The binder covers a largely nonpolar helical surface of a winged helix DNA-binding protein from Bacillales, together with the adjoining loops. All structures and binding outcomes here come from computation, and none from measurement.

Target: MDSNSQRSQTKAVLTSFREMHKLFRKWGLEVISKSDLTMPQFWILQVIQAGVTMPQKTLVEHLQFSKSTLSTSIEGLVSAGLIERSIPENNRREVQLKLTAKGEQQVQQIFEDPSGLFQRMNRALKKLSPEKIESLLSIQEELYELLLEE

Starting binder, 72 residues: SKKKKNLKILKKFVKESKKSKEFSSALTYALSEVLEIAEEGGEDAVSEEQLEKAIWAAIFMYFVFGDIEENQ

Predicted complex (target, then binder):
Amino acid sequence: MDSNSQRSQTKAVLTSFREMHKLFRKWGLEVISKSDLTMPQFWILQVIQAGVTMPQKTLVEHLQFSKSTLSTSIEGLVSAGLIERSIPENNRREVQLKLTAKGEQQVQQIFEDPSGLFQRMNRALKKLSPEKIESLLSIQEELYELLLEE
Amino acid sequence: SKKKKNLKILKKFVKESKKSKEFSSALTYALSEVLEIAEEGGEDAVSEEQLEKAIWAAIFMYFVFGDIEENQ
């Protein structure tokens, strides 16, 4: 029964990771679907949010989506007042993109949505002791390192 | 400190994204910019708020865009 027990534990652990990932993705997608944003538009907002400057050319060159989709999405975000273009004094042919105040509020609402991934995780973790959270992190780190040794 | 912990997290994200041959992704570019500013100008060159925004964006995008099968 020991080899059957190990096979059962392997399935249970892999199933648990898959179910957690499905749940996180579901909640992330649900928040986006409640907005007026398309997936490419949301991707652009999040990339700009993550950095300090974002040349429009960099977005096109490092495509998650087609060039035409990115172009249309950028225009839509500019028209909605969520991002703005600027042209640096030292390079007038290099268009920079940044969030407007309205764009920052839109991204903030995603993080604050009570039905979204971040707030649901925050509420769930508050019901766990700090010791349990630290144990979870420690176990996951150890497993990760063991898997990389292969 | 909280800022040091966030810098360590960001360094890990950037290091792993560079290994993937997709180093040139726009997200990797944005995260690398923040890290470079912090490393060159010191910890005070980047606000705690900017570090948190970068980390949260990376986490969220990983779960939403990390598997692109539905976008093909």

Mutated residues belong to the binder, and the partners they contact belong to the target. Each mutant is compared with the parent, the best design so far.

## Mutant 1

Serine goes in place of Ala57, a third-helix residue lying against target Ala50. Predicted affinity rises, and this mutant becomes the parent. Ser57 keeps that contact and hydrogen-bonds to Gln46, so the gain probably comes from adding a polar partner with little extra bulk.

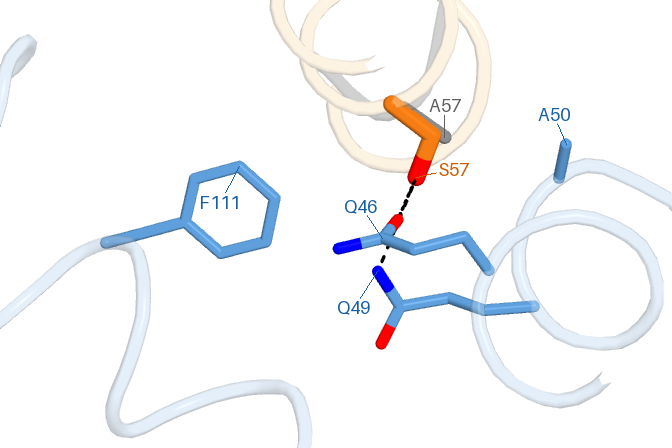
Serine in place of Ala57 near target Gln46 and Ala50, with the old side chain gray, the new orange and the target blue. Only one of the repeated predictions is pictured each time, with dashes for its possible hydrogen bonds; the text counts only contacts that most of the models share.

## Mutant 2

This mutant has isoleucine in place of Ala54, alanine in place of Phe60, tyrosine in place of Phe65 and aspartate in place of Glu69. Phe60 lies among target Gly28, Ile32, Gln46, Ile110 and Phe118, and Phe65 against Met39, Phe42 and Trp43. Ala54 grazes Ala50, and Glu69 grazes Gln64.

The predicted loss is large. The binder shifts, Ala60 holds no lasting contact, and Tyr65 trades Met39 and Phe42 for Gln64. Lost nonpolar packing is a likely cause.

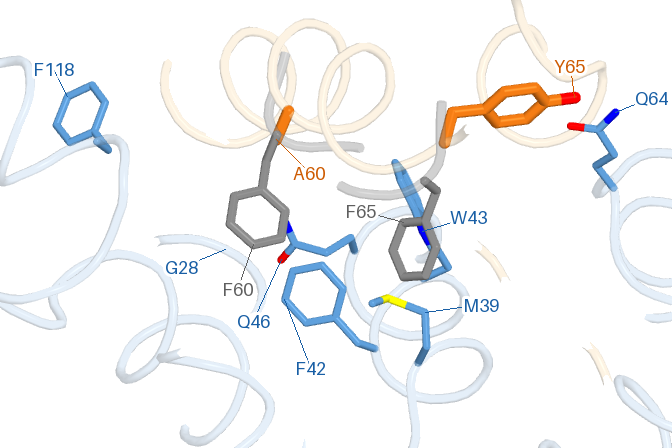
Tyrosine in place of Phe65 and alanine in place of Phe60, near target Phe42, Trp43 and Phe118.

## Mutant 3

Tyrosines go in place of Lys53 and Ala54, beside target Gln49 and Ala50. They come with threonine in place of Ser57, the partner of Gln46, and methionine in place of the extensively packed Phe60. Predicted affinity falls sharply. No reliable binding arrangement emerges, so contacts cannot identify the cause.

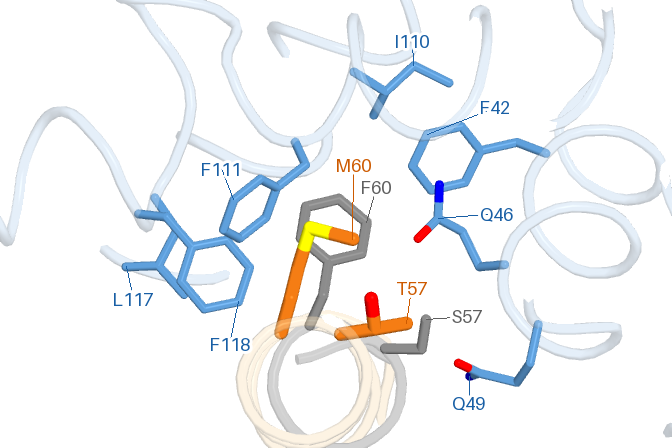
Methionine in place of Phe60 and threonine in place of Ser57, near target Gln46 and Phe118.

## Mutant 4

Arginine is tried in place of Gln50, which only brushes target Val52. The predicted effect is neutral, and the parent stays. Arg50 hydrogen-bonds to the backbone of Gln49 and Gly51, perhaps gaining little because water competes for these groups.

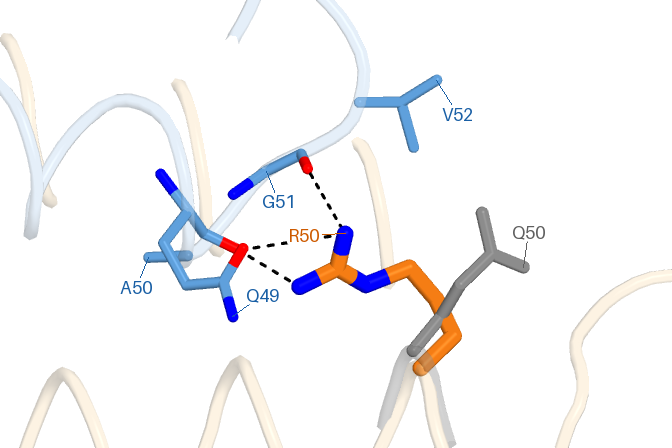
Arginine in place of Gln50, near target Gln49 and Gly51.

## Mutant 5

Methionine in place of Ile68 accompanies leucine in place of Glu69. The old residues skim target Met39 and Gln64, respectively. Predicted affinity is essentially unchanged. Both new side chains meet Gln64, and Met68 also reaches target Phe65, but this peripheral packing seems to add little.

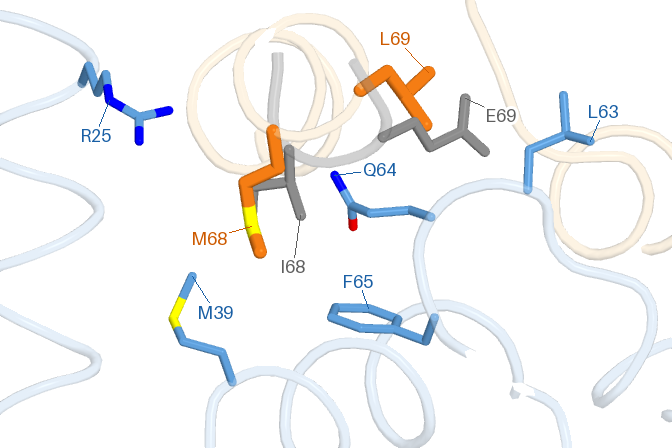
Methionine in place of Ile68 and leucine in place of Glu69, near target Gln64 and Phe65.

## Mutant 6

The single mutation is arginine in place of Ala54, which lightly touches target Ala50. A large predicted loss follows. Arg54 hydrogen-bonds to the backbone from Gln49 to Gly51, but binder Glu33 loses its backbone bonds to target Val52 and Thr53. Fitting a long side chain here apparently disturbs the neighboring loop contacts.

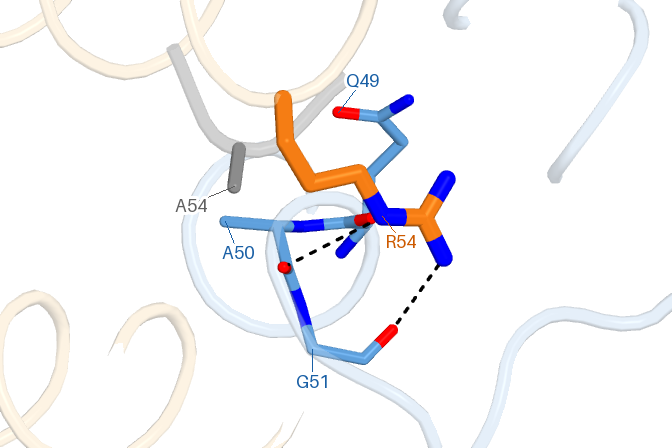
Arginine in place of Ala54, near target Gln49, Ala50 and Gly51.

## Mutant 7

Phenylalanine goes in place of Tyr29, tyrosine in place of Trp56, aspartate in place of Phe63 and alanine in place of Glu69. Tyr29 rests on target Met54, Pro55 and Thr58, Trp56 on Phe111 and Phe118, and Phe63 on His21 and Phe24. Glu69 grazes Gln64.

The predicted effect is strongly negative. Both new aromatics keep their partners, but Asp63 loses its own and the binder moves. Putting a charge where a ring lay is the likeliest problem.

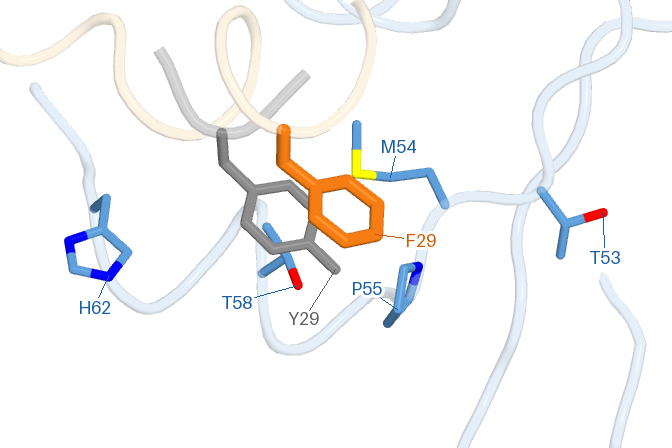
Phenylalanine in place of Tyr29, near target Met54, Pro55 and Thr58.

## Mutant 8

Glutamine in place of Ser25, which touches target His62, is paired with tyrosine in place of Ser57, which bonds to Gln46. Predicted affinity drops steeply. Gln25 retains His62, whereas Tyr57 gives up the hydrogen bond and reaches Gln49, Val107 and Phe111. The ring may be too bulky for this site.

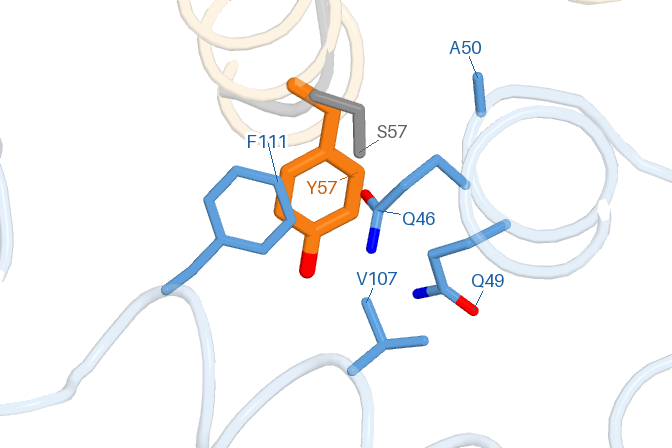
Tyrosine in place of Ser57, near target Gln46, Val107 and Phe111.

## Mutant 9

The second helix receives lysine in place of Ser25, next to target His62, and proline in place of Ala26, against Trp43 and His62. The third receives asparagine in place of Trp56, against Phe111 and Phe118, and isoleucine in place of Met61, against Trp43, Gln46 and Val47.

The result is a predicted gain, and all four carry forward. Pro26 contacts Trp43, Leu59 and Glu61, Lys25 brushes Glu61, and Asn56 and Ile61 keep the old partners. Proline may improve the nonpolar fit, although its contribution is not isolated.

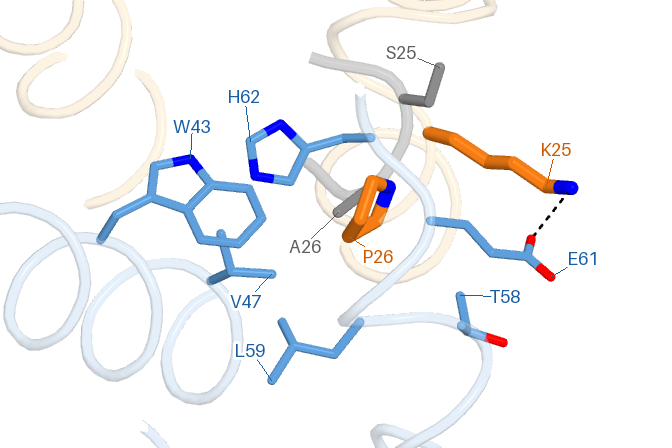
Proline in place of Ala26 and lysine in place of Ser25, near target Trp43, Leu59 and Glu61.

## Mutant 10

Glutamine goes in place of Lys25, marginally touching target Glu61, and aspartate in place of Ala54, now resting on Ala50. The predicted effect is negative. Gln25 has no stable partner, while Asp54 stays against Ala50, where its charge may be hard to accommodate.

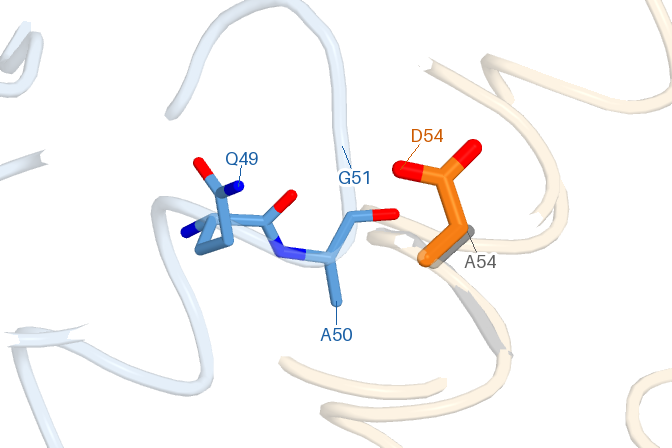
Aspartate in place of Ala54, near target Ala50.

## Mutant 11

This mutant carries isoleucine in place of Tyr29, arginines in place of Ile61 and Gly66, and alanine in place of Phe65. Tyr29 covers target Met54, Pro55 and Thr58, while Ile61 and Phe65 pack around Trp43. Gly66 has no regular partner.

Predicted affinity falls a long way. Ile29 merely skims Thr58, Arg61 and Ala65 retain only Trp43, and Arg66 finds no lasting contact. A new salt bridge from binder Lys53 to target Glu104 apparently cannot offset the lost packing.

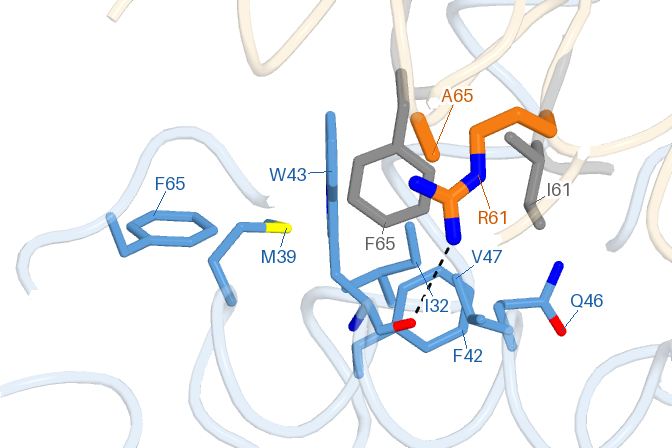
Alanine in place of Phe65 and arginine in place of Ile61, near target Phe42, Trp43 and Val47.

## Mutant 12

Tryptophan goes in place of Val64, which lies on target Gly28 and Leu29 and bonds through its backbone to Arg25. This brings a predicted loss. Trp64 adds Ile32, Met39 and Phe42, but the backbone bond disappears, as do binder contacts from Asn56 and Ile59 to Phe118. The ring probably wedges the helix away.

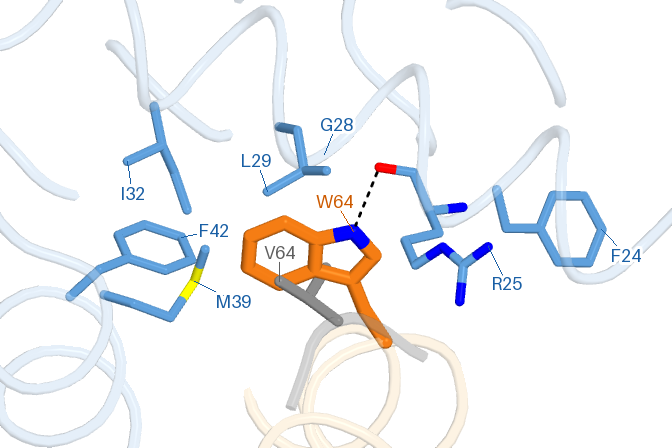
Tryptophan in place of Val64, near target Arg25, Gly28 and Phe42.

## Mutant 13

Arginine goes in place of Lys25, valine in place of Leu31, aspartate in place of Glu33 and leucine in place of Ile37. Lys25 and Leu31 graze target Glu61 and Ala50, respectively. Glu33 hydrogen-bonds to Val52 and Thr53, and Ile37 rests on Val52.

Predicted affinity falls. Arg25 forms a salt bridge with Glu61, but Asp33 and Leu37 scarcely reach the loop. Aspartate is probably too short to keep the hydrogen bonds.

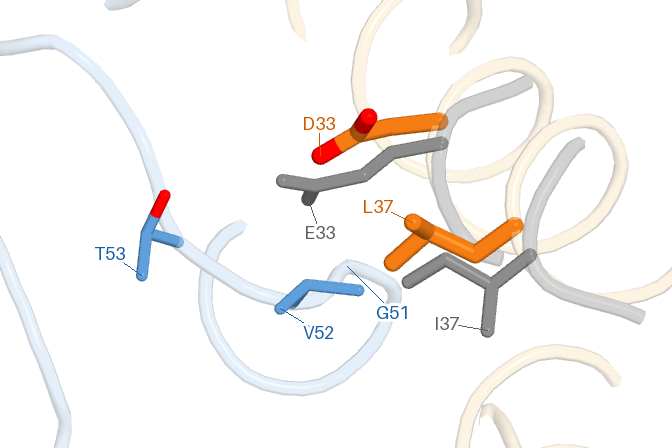
Aspartate in place of Glu33 and leucine in place of Ile37, near target Val52 and Thr53.

## Mutant 14

Glutamine in place of Glu33, the partner of target Val52 and Thr53, joins arginine in place of Gln50, which brushes Val52. The predicted effect is positive, making this the parent. Gln33 preserves the loop hydrogen bonds, and Arg50 bonds to the backbone of Gln49 and Gly51. Arg50 alone was neutral in an earlier parent, which suggests that the uncharged amide, or the combination, is responsible.

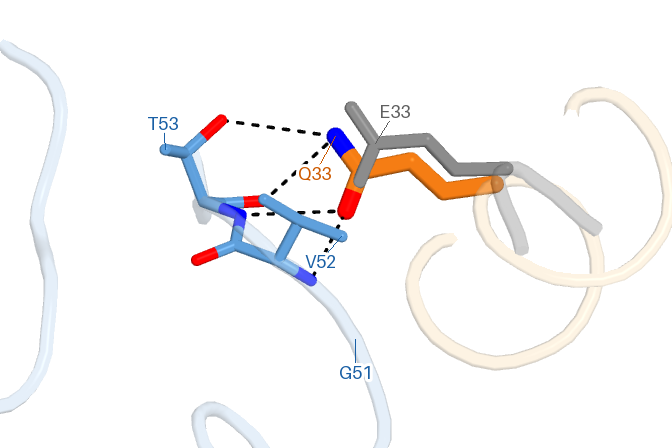
Glutamine in place of Glu33, near target Val52 and Thr53.

## Mutant 15

Aspartate goes in place of Glu16, which bonds to target Tyr144, and glycine in place of Ala30, which touches Ala50. With them come tyrosine in place of Phe60 and alanine in place of Val64, both lying over Gly28.

There is no clear predicted gain or loss, and the parent stays. Asp16 loses its bond and Gly30 makes only light contact. Tyr60 keeps the ring's packing and adds a bond to the Gly28 backbone, while Ala64 retains the Arg25 bond. Small gains and losses may cancel.

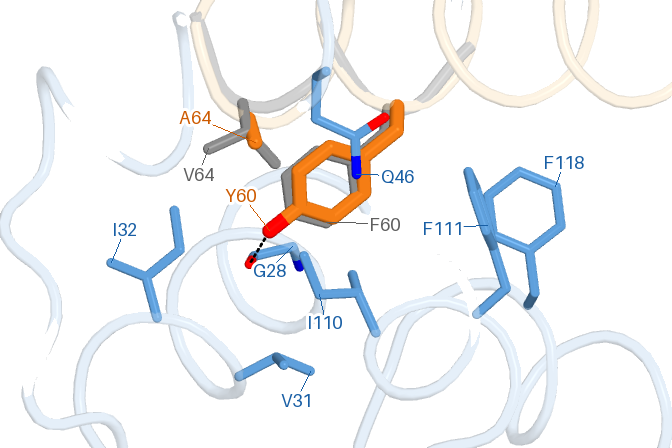
Tyrosine in place of Phe60 and alanine in place of Val64, near target Gly28, Ile32 and Phe118.

## Mutant 16

The mutations are methionine in place of Ala30, arginine in place of Ile59, tyrosine in place of Phe65 and serine in place of Asp67. The old residues meet target Ala50, Phe118, the patch around Phe42 and, faintly, Arg25, respectively. The predicted loss is severe. The binder cannot be placed with confidence, leaving the cause unresolved.

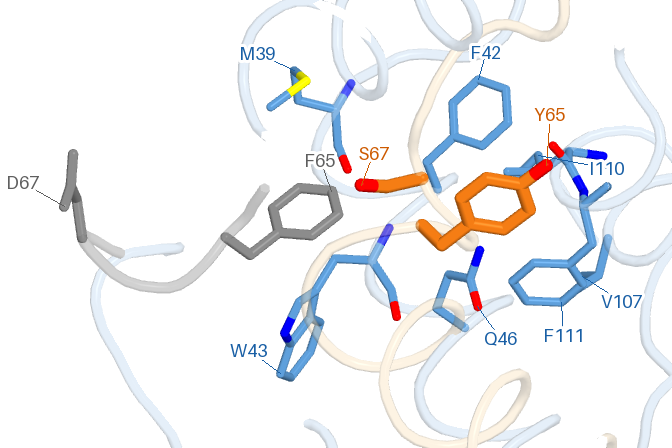
Tyrosine in place of Phe65 and serine in place of Asp67, overlaid on the parent's pose, with target Met39, Phe42 and Trp43.

## Mutant 17

Glutamines go in place of Pro26 and Lys53, and asparagines in place of Tyr29 and Phe65. Pro26 and Tyr29 cover the region around target Met54, Lys53 touches Gln49, and Phe65 meets Ile32, Met39, Phe42 and Trp43.

The predicted effect is heavily negative. Gln26 gains a bond to the Thr58 backbone and Gln53 keeps Gln49, but Asn29 retains only Met54, and Asn65 only Met39 and Trp43. Small amides probably cover these surfaces less well than rings.

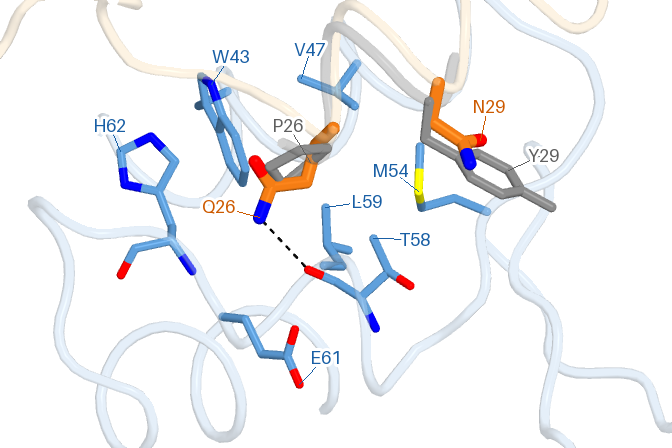
Glutamine in place of Pro26 and asparagine in place of Tyr29, near target Trp43, Met54 and Thr58.

## Mutant 18

Methionine is tried in place of Ile68, which now rests on target Gln64 and Phe65. Predicted affinity holds steady, and the parent is kept. Met68 retains both partners and adds a backbone bond to Gln64, suggesting that either side chain suits this edge.

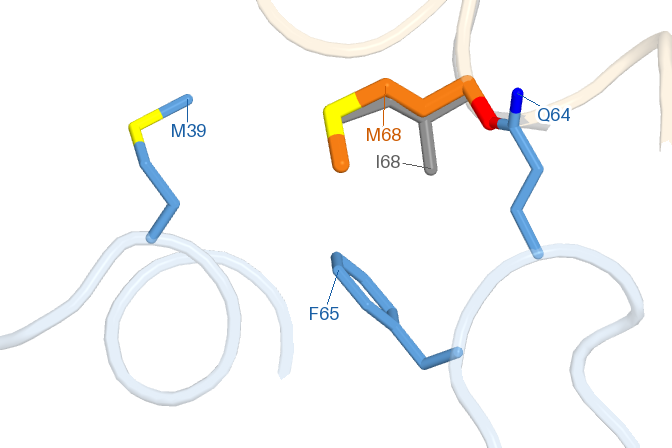
Methionine in place of Ile68, near target Gln64 and Phe65.

## The resulting design

Mutant 14 is the best overall, with a confidently modelled interface and a large predicted gain over the start. It carries Lys25, Pro26, Gln33, Arg50, Asn56, Ser57 and Ile61.

Sequence: SKKKKNLKILKKFVKESKKSKEFSKPLTYALSQVLEIAEEGGEDAVSEERLEKAINSAIFIYFVFGDIEENQ

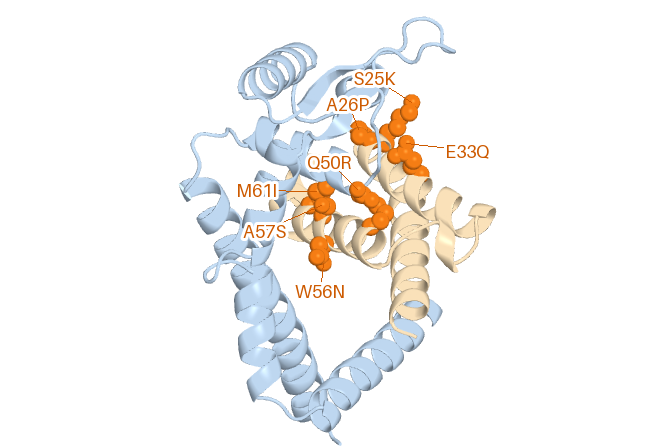
The final complex, with the target pale blue, the binder pale orange and side chains differing from the start as orange spheres.

The predictions favor aromatic rings at binder positions 60, 63 and 65, covering target Ile32 and Phe118, His21 and Phe24, and Met39, Phe42 and Trp43, respectively. Position 60 appears to tolerate tyrosine, whereas every mutant that replaces Phe65 shows a predicted loss. Binder Pro26, Tyr29 and Ile61 extend the packing. The evidence for all these positions comes from combined mutations.

Between these anchors, compact side chains are preferred: alanine at 54, serine at 57 to bond with target Gln46, and valine or possibly alanine at 64. At 33, the predictions favor enough length to reach target Val52 and Thr53, as glutamine has alongside Arg50. Position 68 accepts isoleucine or methionine. The changes to avoid are added bulk at 54, 57 or 64, charge against the nonpolar patches, and new polar contacts gained at the expense of existing packing.